# Side-chain swaps in a nanobody against Cas4

The nanobody covered a largely helical surface of the bacterial CRISPR-associated exonuclease Cas4, where tyrosines and aliphatic side chains lay among charged and polar residues. All structures and binding effects described here were predicted by computation, and none was measured at the bench.

Target sequence: MFTEDDFILISALQHYIYCPRQCGLIHVDDVWNENLFTVRGQILHDKVDTDTYETRGDVKTVRGLRIHSFNYGIVGRCDVVEFKRINKEGDSGFHRNDSEEVLPVEFKSGEPKEDISDKVQLCAQVLCLEEMLSTQISKGMFFYGKIRRRNPIEIDDELRNQTEQVIASVREIVSSKTVPTAEYSAKCRNCSLIDICQPKALNKRKLKNYISGLYTA

Starting nanobody: EVQLVESGGGLVQPGGSLRLSCTTSTSISGLYELGWYRQAPGKQRELVASITRVGLINYADSMKGRFTISRDNARNTVFLEMNNLTTEDTAVYYCNADPNPNPDGDDGYWGQGTQVTVSS

This is the structural model for those sequences.
Amino acid sequence: MFTEDDFILISALQHYIYCPRQCGLIHVDDVWNENLFTVRGQILHDKVDTDTYETRGDVKTVRGLRIHSFNYGIVGRCDVVEFKRINKEGDSGFHRNDSEEVLPVEFKSGEPKEDISDKVQLCAQVLCLEEMLSTQISKGMFFYGKIRRRNPIEIDDELRNQTEQVIASVREIVSSKTVPTAEYSAKCRNCSLIDICQPKALNKRKLKNYISGLYTA
Amino acid sequence: EVQLVESGGGLVQPGGSLRLSCTTSTSISGLYELGWYRQAPGKQRELVASITRVGLINYADSMKGRFTISRDNARNTVFLEMNNLTTEDTAVYYCNADPNPNPDGDDGYWGQGTQVTVSS
Repeated sequence: MFTEDDFILISALQHYIYCPRQCGLIHVDDVWNENLFTVRGQILHDKVDTDTYETRGDVKTVRGLRIHSFNYGIVGRCDVVEFKRINKEGDSGFHRNDSEEVLPVEFKSGEPKEDISDKVQLCAQVLCLEEMLSTQISKGMFFYGKIRRRNPIEIDDELRNQTEQVIASVREIVSSKTVPTAEYSAKCRNCSLIDICQPKALNKRKLKNYISGLYTA
Repeated sequence: EVQLVESGGGLVQPGGSLRLSCTTSTSISGLYELGWYRQAPGKQRELVASITRVGLINYADSMKGRFTISRDNARNTVFLEMNNLTTEDTAVYYCNADPNPNPDGDDGYWGQGTQVTVSS
């Protein structure tokens, strides 16, 4: 059981899968700490059963739901969570949480892709919702807005195990306060942090500064 | 720049097994993601399985339980173990490195493919 001070952002999981060093650069620095304080404060004010939902037929839709898990020490946000009634109106209400099917829906731009990074994010959201709502969620959903297609994703034991391993890996990076070393790959040319990371030139700036110092004396 | 060479394809009876291998010209520890795709005649290329640099594995739903991807970093090789094959598994199987995980459609590296034929 983790405390709010131990929480890591779900977005850090995707950054880790993209590149462990990117995850470290974003989530070990002061910027990450400021973002965590903001999200942590929002958790204390969020409620799943607020009147910020829309209803269409037997489906209740909540947008931008803030989520967390003390069991895994993670915090984040769902684009959309759909709640579909299982029982008819007039039910006693004793089983209200158990009487609704919960479906997190992640909105994707572009064409459908089988991306494990997105599946891990979705699974992490499921882990949070299962804890917050005391329920079991067997699937999540990608919605591809451009082609208006819904793609269900099964949240099976293999995906759950892999998601837990990613969470543990990110936690190790954050708790050790050690930014992983750079290892250049072709993907680095598309990385938004390439100018800060400098994966081919890690020590060249120190050498250049030293050499420049020799000439100014 | 990265060369990928597949091997292990061939003719097999339904219910049979095959092991595909893909050897890379560079260290696979420096490659972001390695995987197997297949293309049957008249169909679009589809993911079979992939494995990321951090060890995450993604299987297409229809391959779960029948196919296993693995890698050997020391030999610069990625494997696909295929079990309980059916005629619907007949396709050219392609090794791929660093498929574009971004929506911008950047390239990856592809092998020439190896034919797998399942027939009685």

Numbering runs sequentially along each chain, without an antibody scheme. At the outset, the binder's CDR2 laid Val54 against target Tyr16 and Pro20, and Leu56 among target Ile17, Ile116, Gln162 and Val166. CDR1 and CDR3 met target Lys187, while framework Lys64 formed a salt bridge with target Asp156. Each mutant was made from, and compared with, the best design so far, called the incumbent.

## I57T and P101K

The first mutant, I57T with P101K, was computed to be favorable and became the incumbent. In CDR3, Pro101 had rested against target Lys187. Lysine instead lay against target Tyr18, formed salt bridges with Asp115 and Asp118, and hydrogen-bonded to Ser117. The pose shifted, bringing binder Tyr32 and Val54 onto target Ile17 and taking Tyr32 off target Lys187. In CDR2, position 57 kept its backbone hydrogen bond to target Gln162. A positive charge reaching an acidic patch seemed the likelier explanation, though neither swap was tested alone.

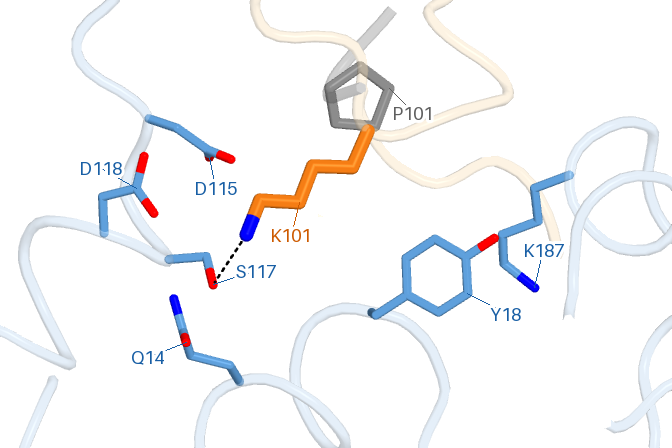
P101K beside target Tyr18, Asp115, Ser117, Asp118 and Lys187, with the old side chain gray, the new one orange and target residues blue. Each close-up shows one of several predicted models, with close polar atoms joined by dashes; the text goes by what most predictions agree on, which may be fewer bonds.

## G30V, N58D and D98R

Together, G30V, N58D and D98R were computed to be neutral, so the incumbent stayed. In CDR1, Val30 traded a backbone hydrogen bond to target Ser185 for contact with Glu183. In CDR2, Asp58 paired with target Lys119 but lost the hydrogen bond to the Glu114 backbone. The charge reversal at CDR3 position 98 moved its salt bridge from target Lys113 to Asp115. These exchanges may simply have balanced.

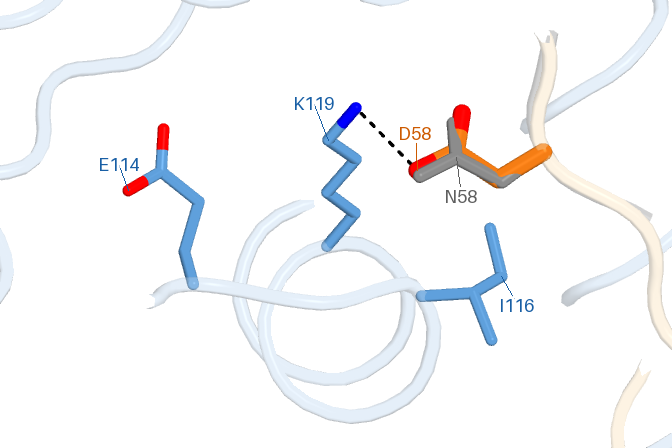
N58D with target Glu114, Ile116 and Lys119.

## L56I and T57K

The CDR2 pair L56I and T57K was computed to be unfavorable. Ile56 kept most of leucine's neighbors but lost target Ile17, while Lys57 preserved the backbone bond to target Gln162. The lost hydrophobic contact was the visible suspect, although this mutant could not separate the swaps.

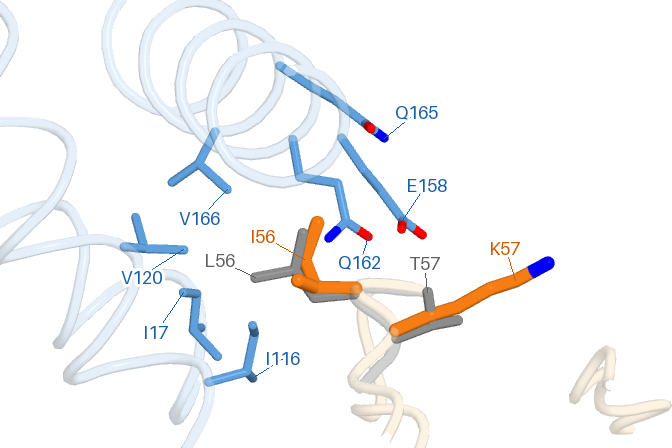
L56I and T57K near target Ile17, Ile116, Gln162 and Val166.

## N58D

On its own, N58D made no appreciable computed difference and was not kept. Binder Asn58 had hydrogen-bonded to target Lys119 and the Glu114 backbone. Aspartate made a salt bridge to that lysine and touched target Ile116, but gave up the backbone bond and sat near the negative charge of Glu114. Those costs plausibly canceled the attraction.

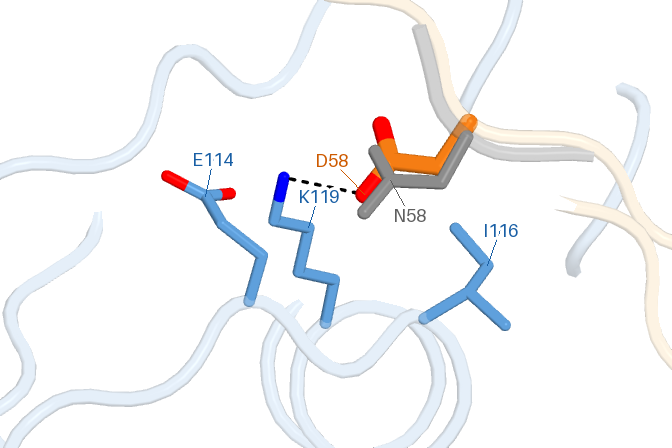
The N58D swap among target Glu114, Ile116 and Lys119.

## S29D, G30D and N58D

Combining S29D, G30D and N58D was computed to be favorable, and all three were carried forward. Binder Asp58 again paired with target Lys119 and leaned on Ile116. In CDR1, positions 29 and 30 lost their hydrogen bonds to target Glu183 and Ser185 without finding stable replacements, while binder Arg53 gained one to the backbone of target Tyr18. Since N58D alone had been neutral, the CDR1 swaps presumably mattered, alone or with it, but the contacts did not show how.

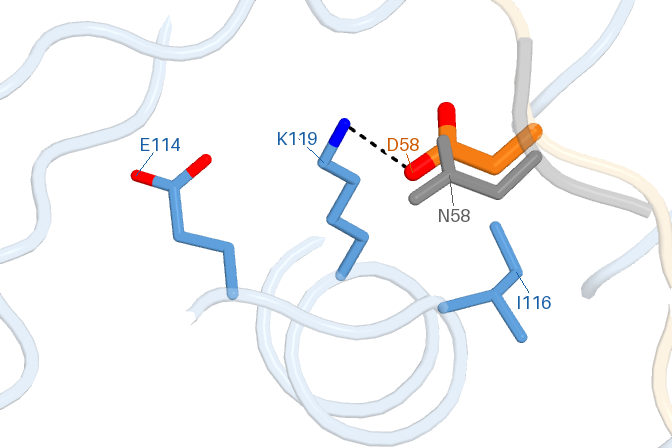
Binder swap N58D facing target Glu114, Ile116 and Lys119.

## G55E, L56A and N102D

The mutant carrying G55E, L56A and N102D was computed to be strongly unfavorable. It could not be placed reliably on Cas4, leaving only the old contacts to interpret. Binder Gly55 and Asn102 had merely grazed target Gln162 and Lys113, respectively, whereas Leu56 had covered the patch around target Ile17 and Ile116. Alanine probably left that patch bare, though the added charges or the loss of a flexible glycine could also have hurt.

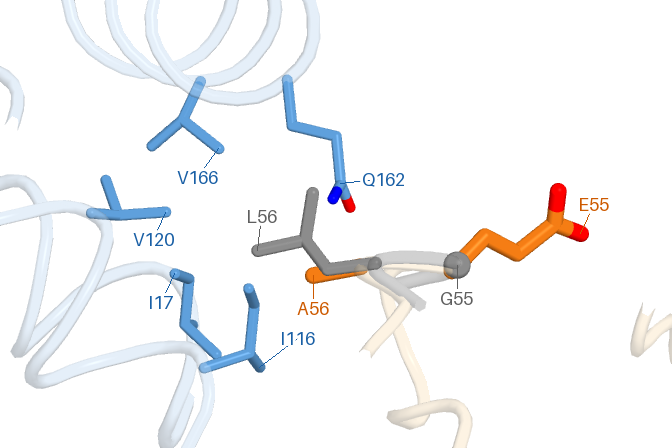
L56A and G55E with target Ile17, Ile116, Val120, Gln162 and Val166.

## L56I

Taken alone, L56I was computed to be unfavorable. Contact with target Ile17 disappeared again, and a new hydrogen bond from binder Thr57 to target Gln162 did not compensate. Isoleucine matches leucine in size but branches nearer the backbone, so this patch appeared to select for shape as well as hydrophobicity.

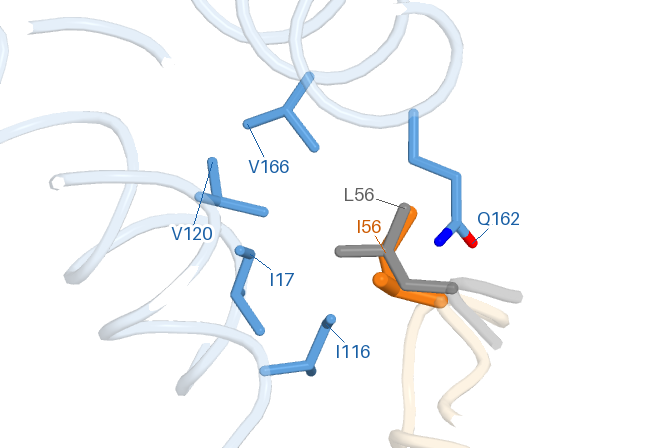
L56I amid target Ile17, Ile116, Val120, Gln162 and Val166.

## D30R, D58N and N100S

An unfavorable result was computed for D30R, D58N and N100S. Binder Arg30 came against target Lys187, a residue of like charge, and Asn58 reduced the salt bridge with target Lys119 to a hydrogen bond. In CDR3, Ser100 only brushed the target, as asparagine had. Poorer charge complementarity was a reasonable reading, with no single swap clearly responsible.

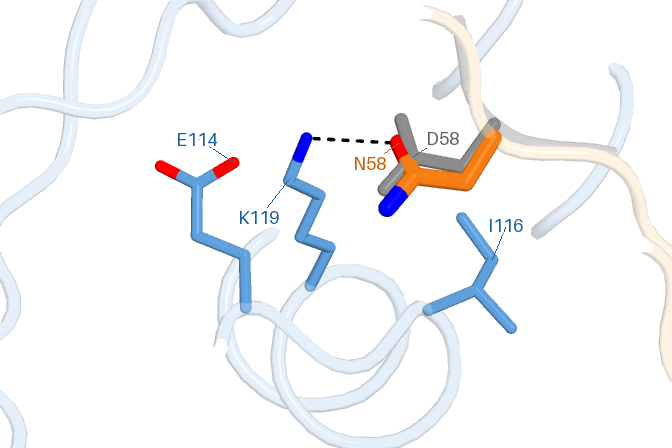
D58N beside target Glu114, Ile116 and Lys119.

## R53G

The CDR2 swap R53G was computed to be favorable and gave a new incumbent. Glycine made no lasting contact, so the bond to the backbone of target Tyr18 went. The pose shifted, and binder Lys101 also let go of target Ser117 and Asp118.

Those losses could not explain a gain. In the new pose, however, binder Asn100 made a backbone hydrogen bond to target Tyr18 and settled against Lys187 and Asn190, while binder Asp30 engaged target Ser185. Replacing a bulky arginine with flexible glycine may have let the loops seat better.

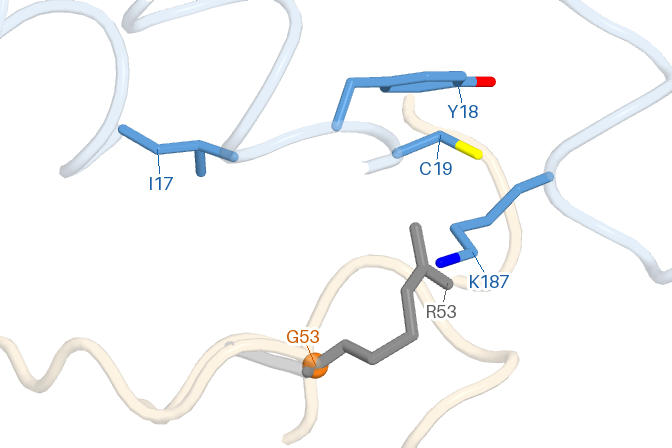
R53G near target Ile17, Tyr18, Cys19 and Lys187.

## N100K

In CDR3, N100K was computed to be unfavorable. Lysine kept contact with target Asn190 but lost Lys187 and the backbone bond to Tyr18. Elsewhere, binder Glu33 approached the like-charged target Asp115, and binder Lys101 regained target Ser117. A long cation probably fitted poorly beside target Lys187, where compact, neutral asparagine had been accommodated.

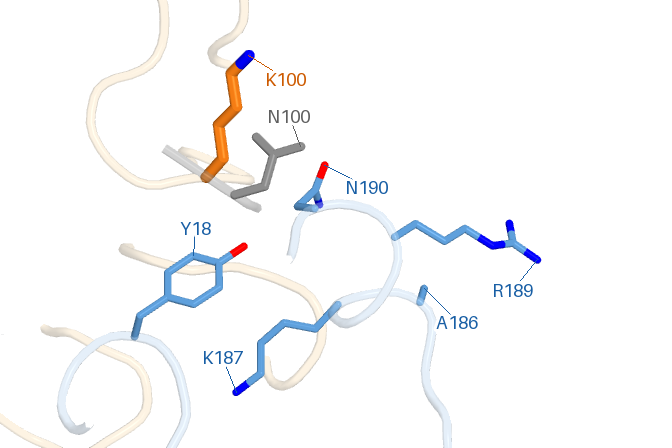
N100K with target Tyr18, Lys187, Arg189 and Asn190.

## D30W and P99D

For D30W with P99D, the computed effect was unfavorable. Binder Trp30 kept the backbone bond to target Ser185, though its packing moved to Glu183. In CDR3, Asp99 retained proline's contact with target Ala186 and its main-chain bond to Lys187, and added a salt bridge to Arg189. The contacts did not account for the result; losing proline's rigidity or exposing a large aromatic ring might have.

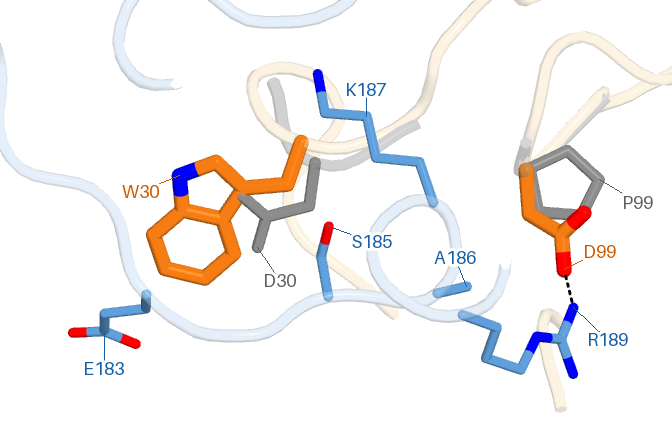
D30W and P99D alongside target Glu183, Ser185, Ala186, Lys187 and Arg189.

## L31F, N100K and G108E

As a group, L31F, N100K and G108E were computed to be unfavorable. In CDR1, Leu31 had skimmed target Lys187, and phenylalanine found no consistent partner. Binder Lys100 again lost target Tyr18 and Lys187. Glu108 in CDR3 gained a salt bridge to target Lys113, but binder Lys101, while adding contacts with target Asp115 and Ser117, drew near the positive target Lys108. The added swaps evidently failed to rescue N100K.

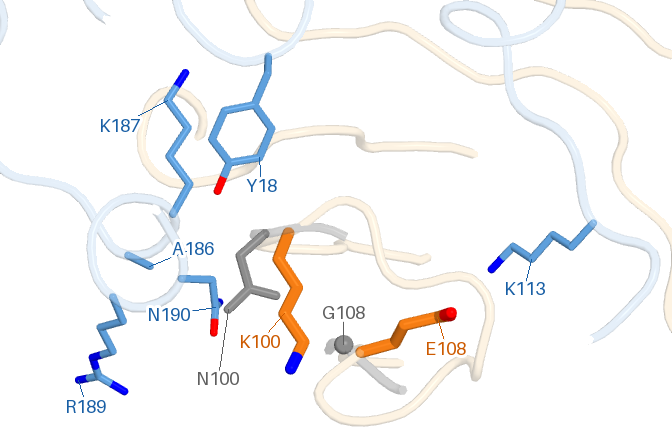
N100K and G108E with target Tyr18, Lys113, Lys187 and Asn190.

## D58V, P99W and N100Q

The combination of D58V, P99W and N100Q was computed to be strongly unfavorable. Binder Val58 still touched target Ile116 but could not pair with Lys119. Binder Trp99 lost the main-chain bond to target Lys187, and the neighboring Gln100 lost target Tyr18 and Asn190. Although binder Lys101 recovered target Ser117 and Asp118, loosening CDR2 and CDR3 together probably outweighed that.

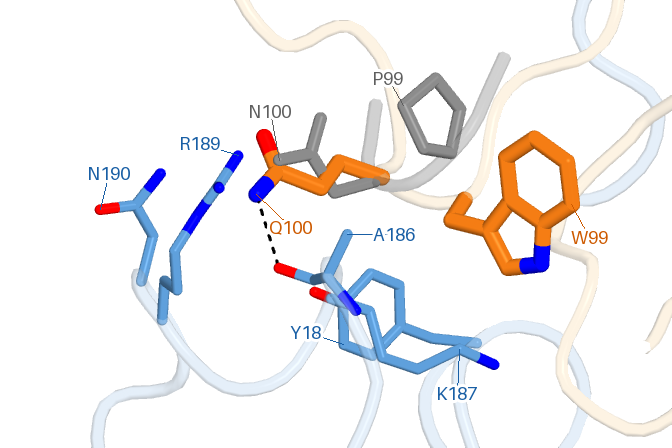
N100Q and P99W near target Tyr18, Ala186, Lys187 and Asn190.

## L56S, P103G and D106N

A markedly unfavorable effect was computed for L56S, P103G and D106N. No trustworthy binding arrangement emerged. Pro103 and Asp106 in CDR3 had made no persistent target contact, so suspicion fell on putting small, polar serine in place of binder Leu56. A change in CDR3 conformation could not be excluded.

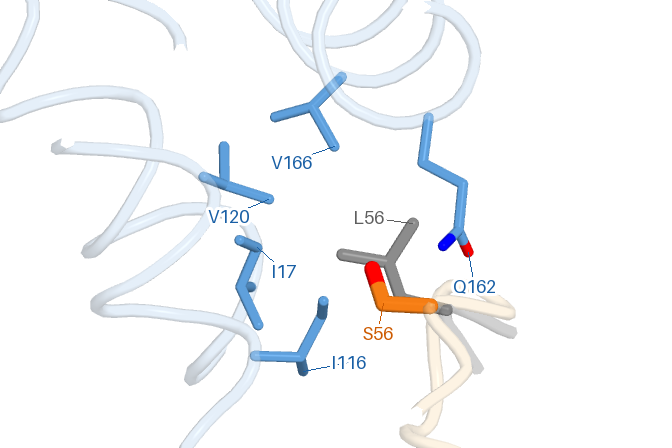
L56S, with the mutant laid onto the earlier design's pose, beside target Ile17, Ile116, Gln162 and Val166.

## Y32N and G55V

Pairing Y32N with G55V was computed to be strongly unfavorable, and the nanobody's placement became uncertain. In CDR1, Tyr32 had lain against target Tyr18 and Asp115 and hydrogen-bonded to the latter, a span asparagine probably could not cover. Valine may also have crowded or strained CDR2 at position 55. The two effects could not be separated.

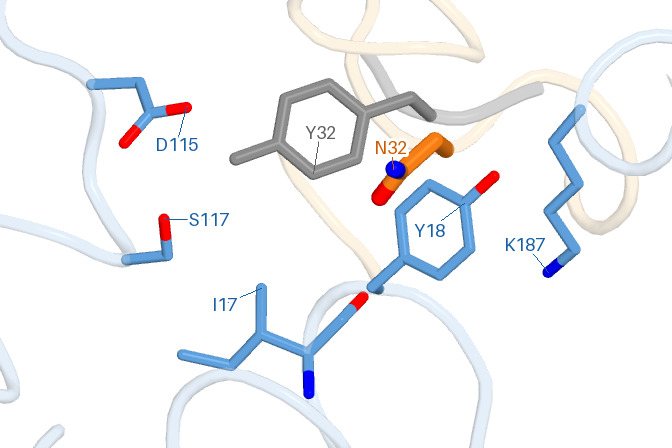
Y32N with target Ile17, Tyr18, Asp115, Ser117 and Lys187.

## The resulting design and the target's preferences

The best design was the incumbent established by R53G, carrying S29D, G30D, R53G, I57T, N58D and P101K. It was computed to be far more favorable than the start, with a confidently predicted interface.

Final nanobody: EVQLVESGGGLVQPGGSLRLSCTTSTSIDDLYELGWYRQAPGKQRELVASITGVGLTDYADSMKGRFTISRDNARNTVFLEMNNLTTEDTAVYYCNADPNKNPDGDDGYWGQGTQVTVSS

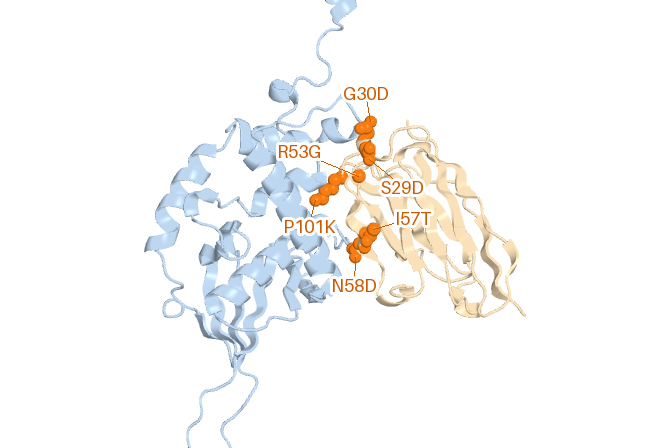
The whole final complex, with the target pale blue, the binder pale orange and side chains that differ from the start as orange spheres.

The predictions favored a hydrophobic center with well-placed charges around it. In CDR2, that meant leucine at position 56, reaching target Ile17 as well as Ile116, Gln162 and Val166, and glycine rather than arginine at 53. Binder Val54 and Lys64 also made contacts but were never varied. Aspartate at binder position 58 paired with target Lys119, though it was favored only alongside the CDR1 aspartates.

Around target Tyr18 and Asp115, the favored design offered an aromatic Tyr32 and a positive Lys101, neither tested in isolation. Along the target stretch from Ala186 to Asn190, it used Pro99 and a compact, neutral Asn100.

The predictions argued against reshaping or shrinking binder Leu56, putting lysine at 100, and combinations that replaced Tyr32, Gly55 or Pro99. An extra salt bridge was no guarantee of better predicted binding, particularly when it cost existing packing or backbone hydrogen bonds.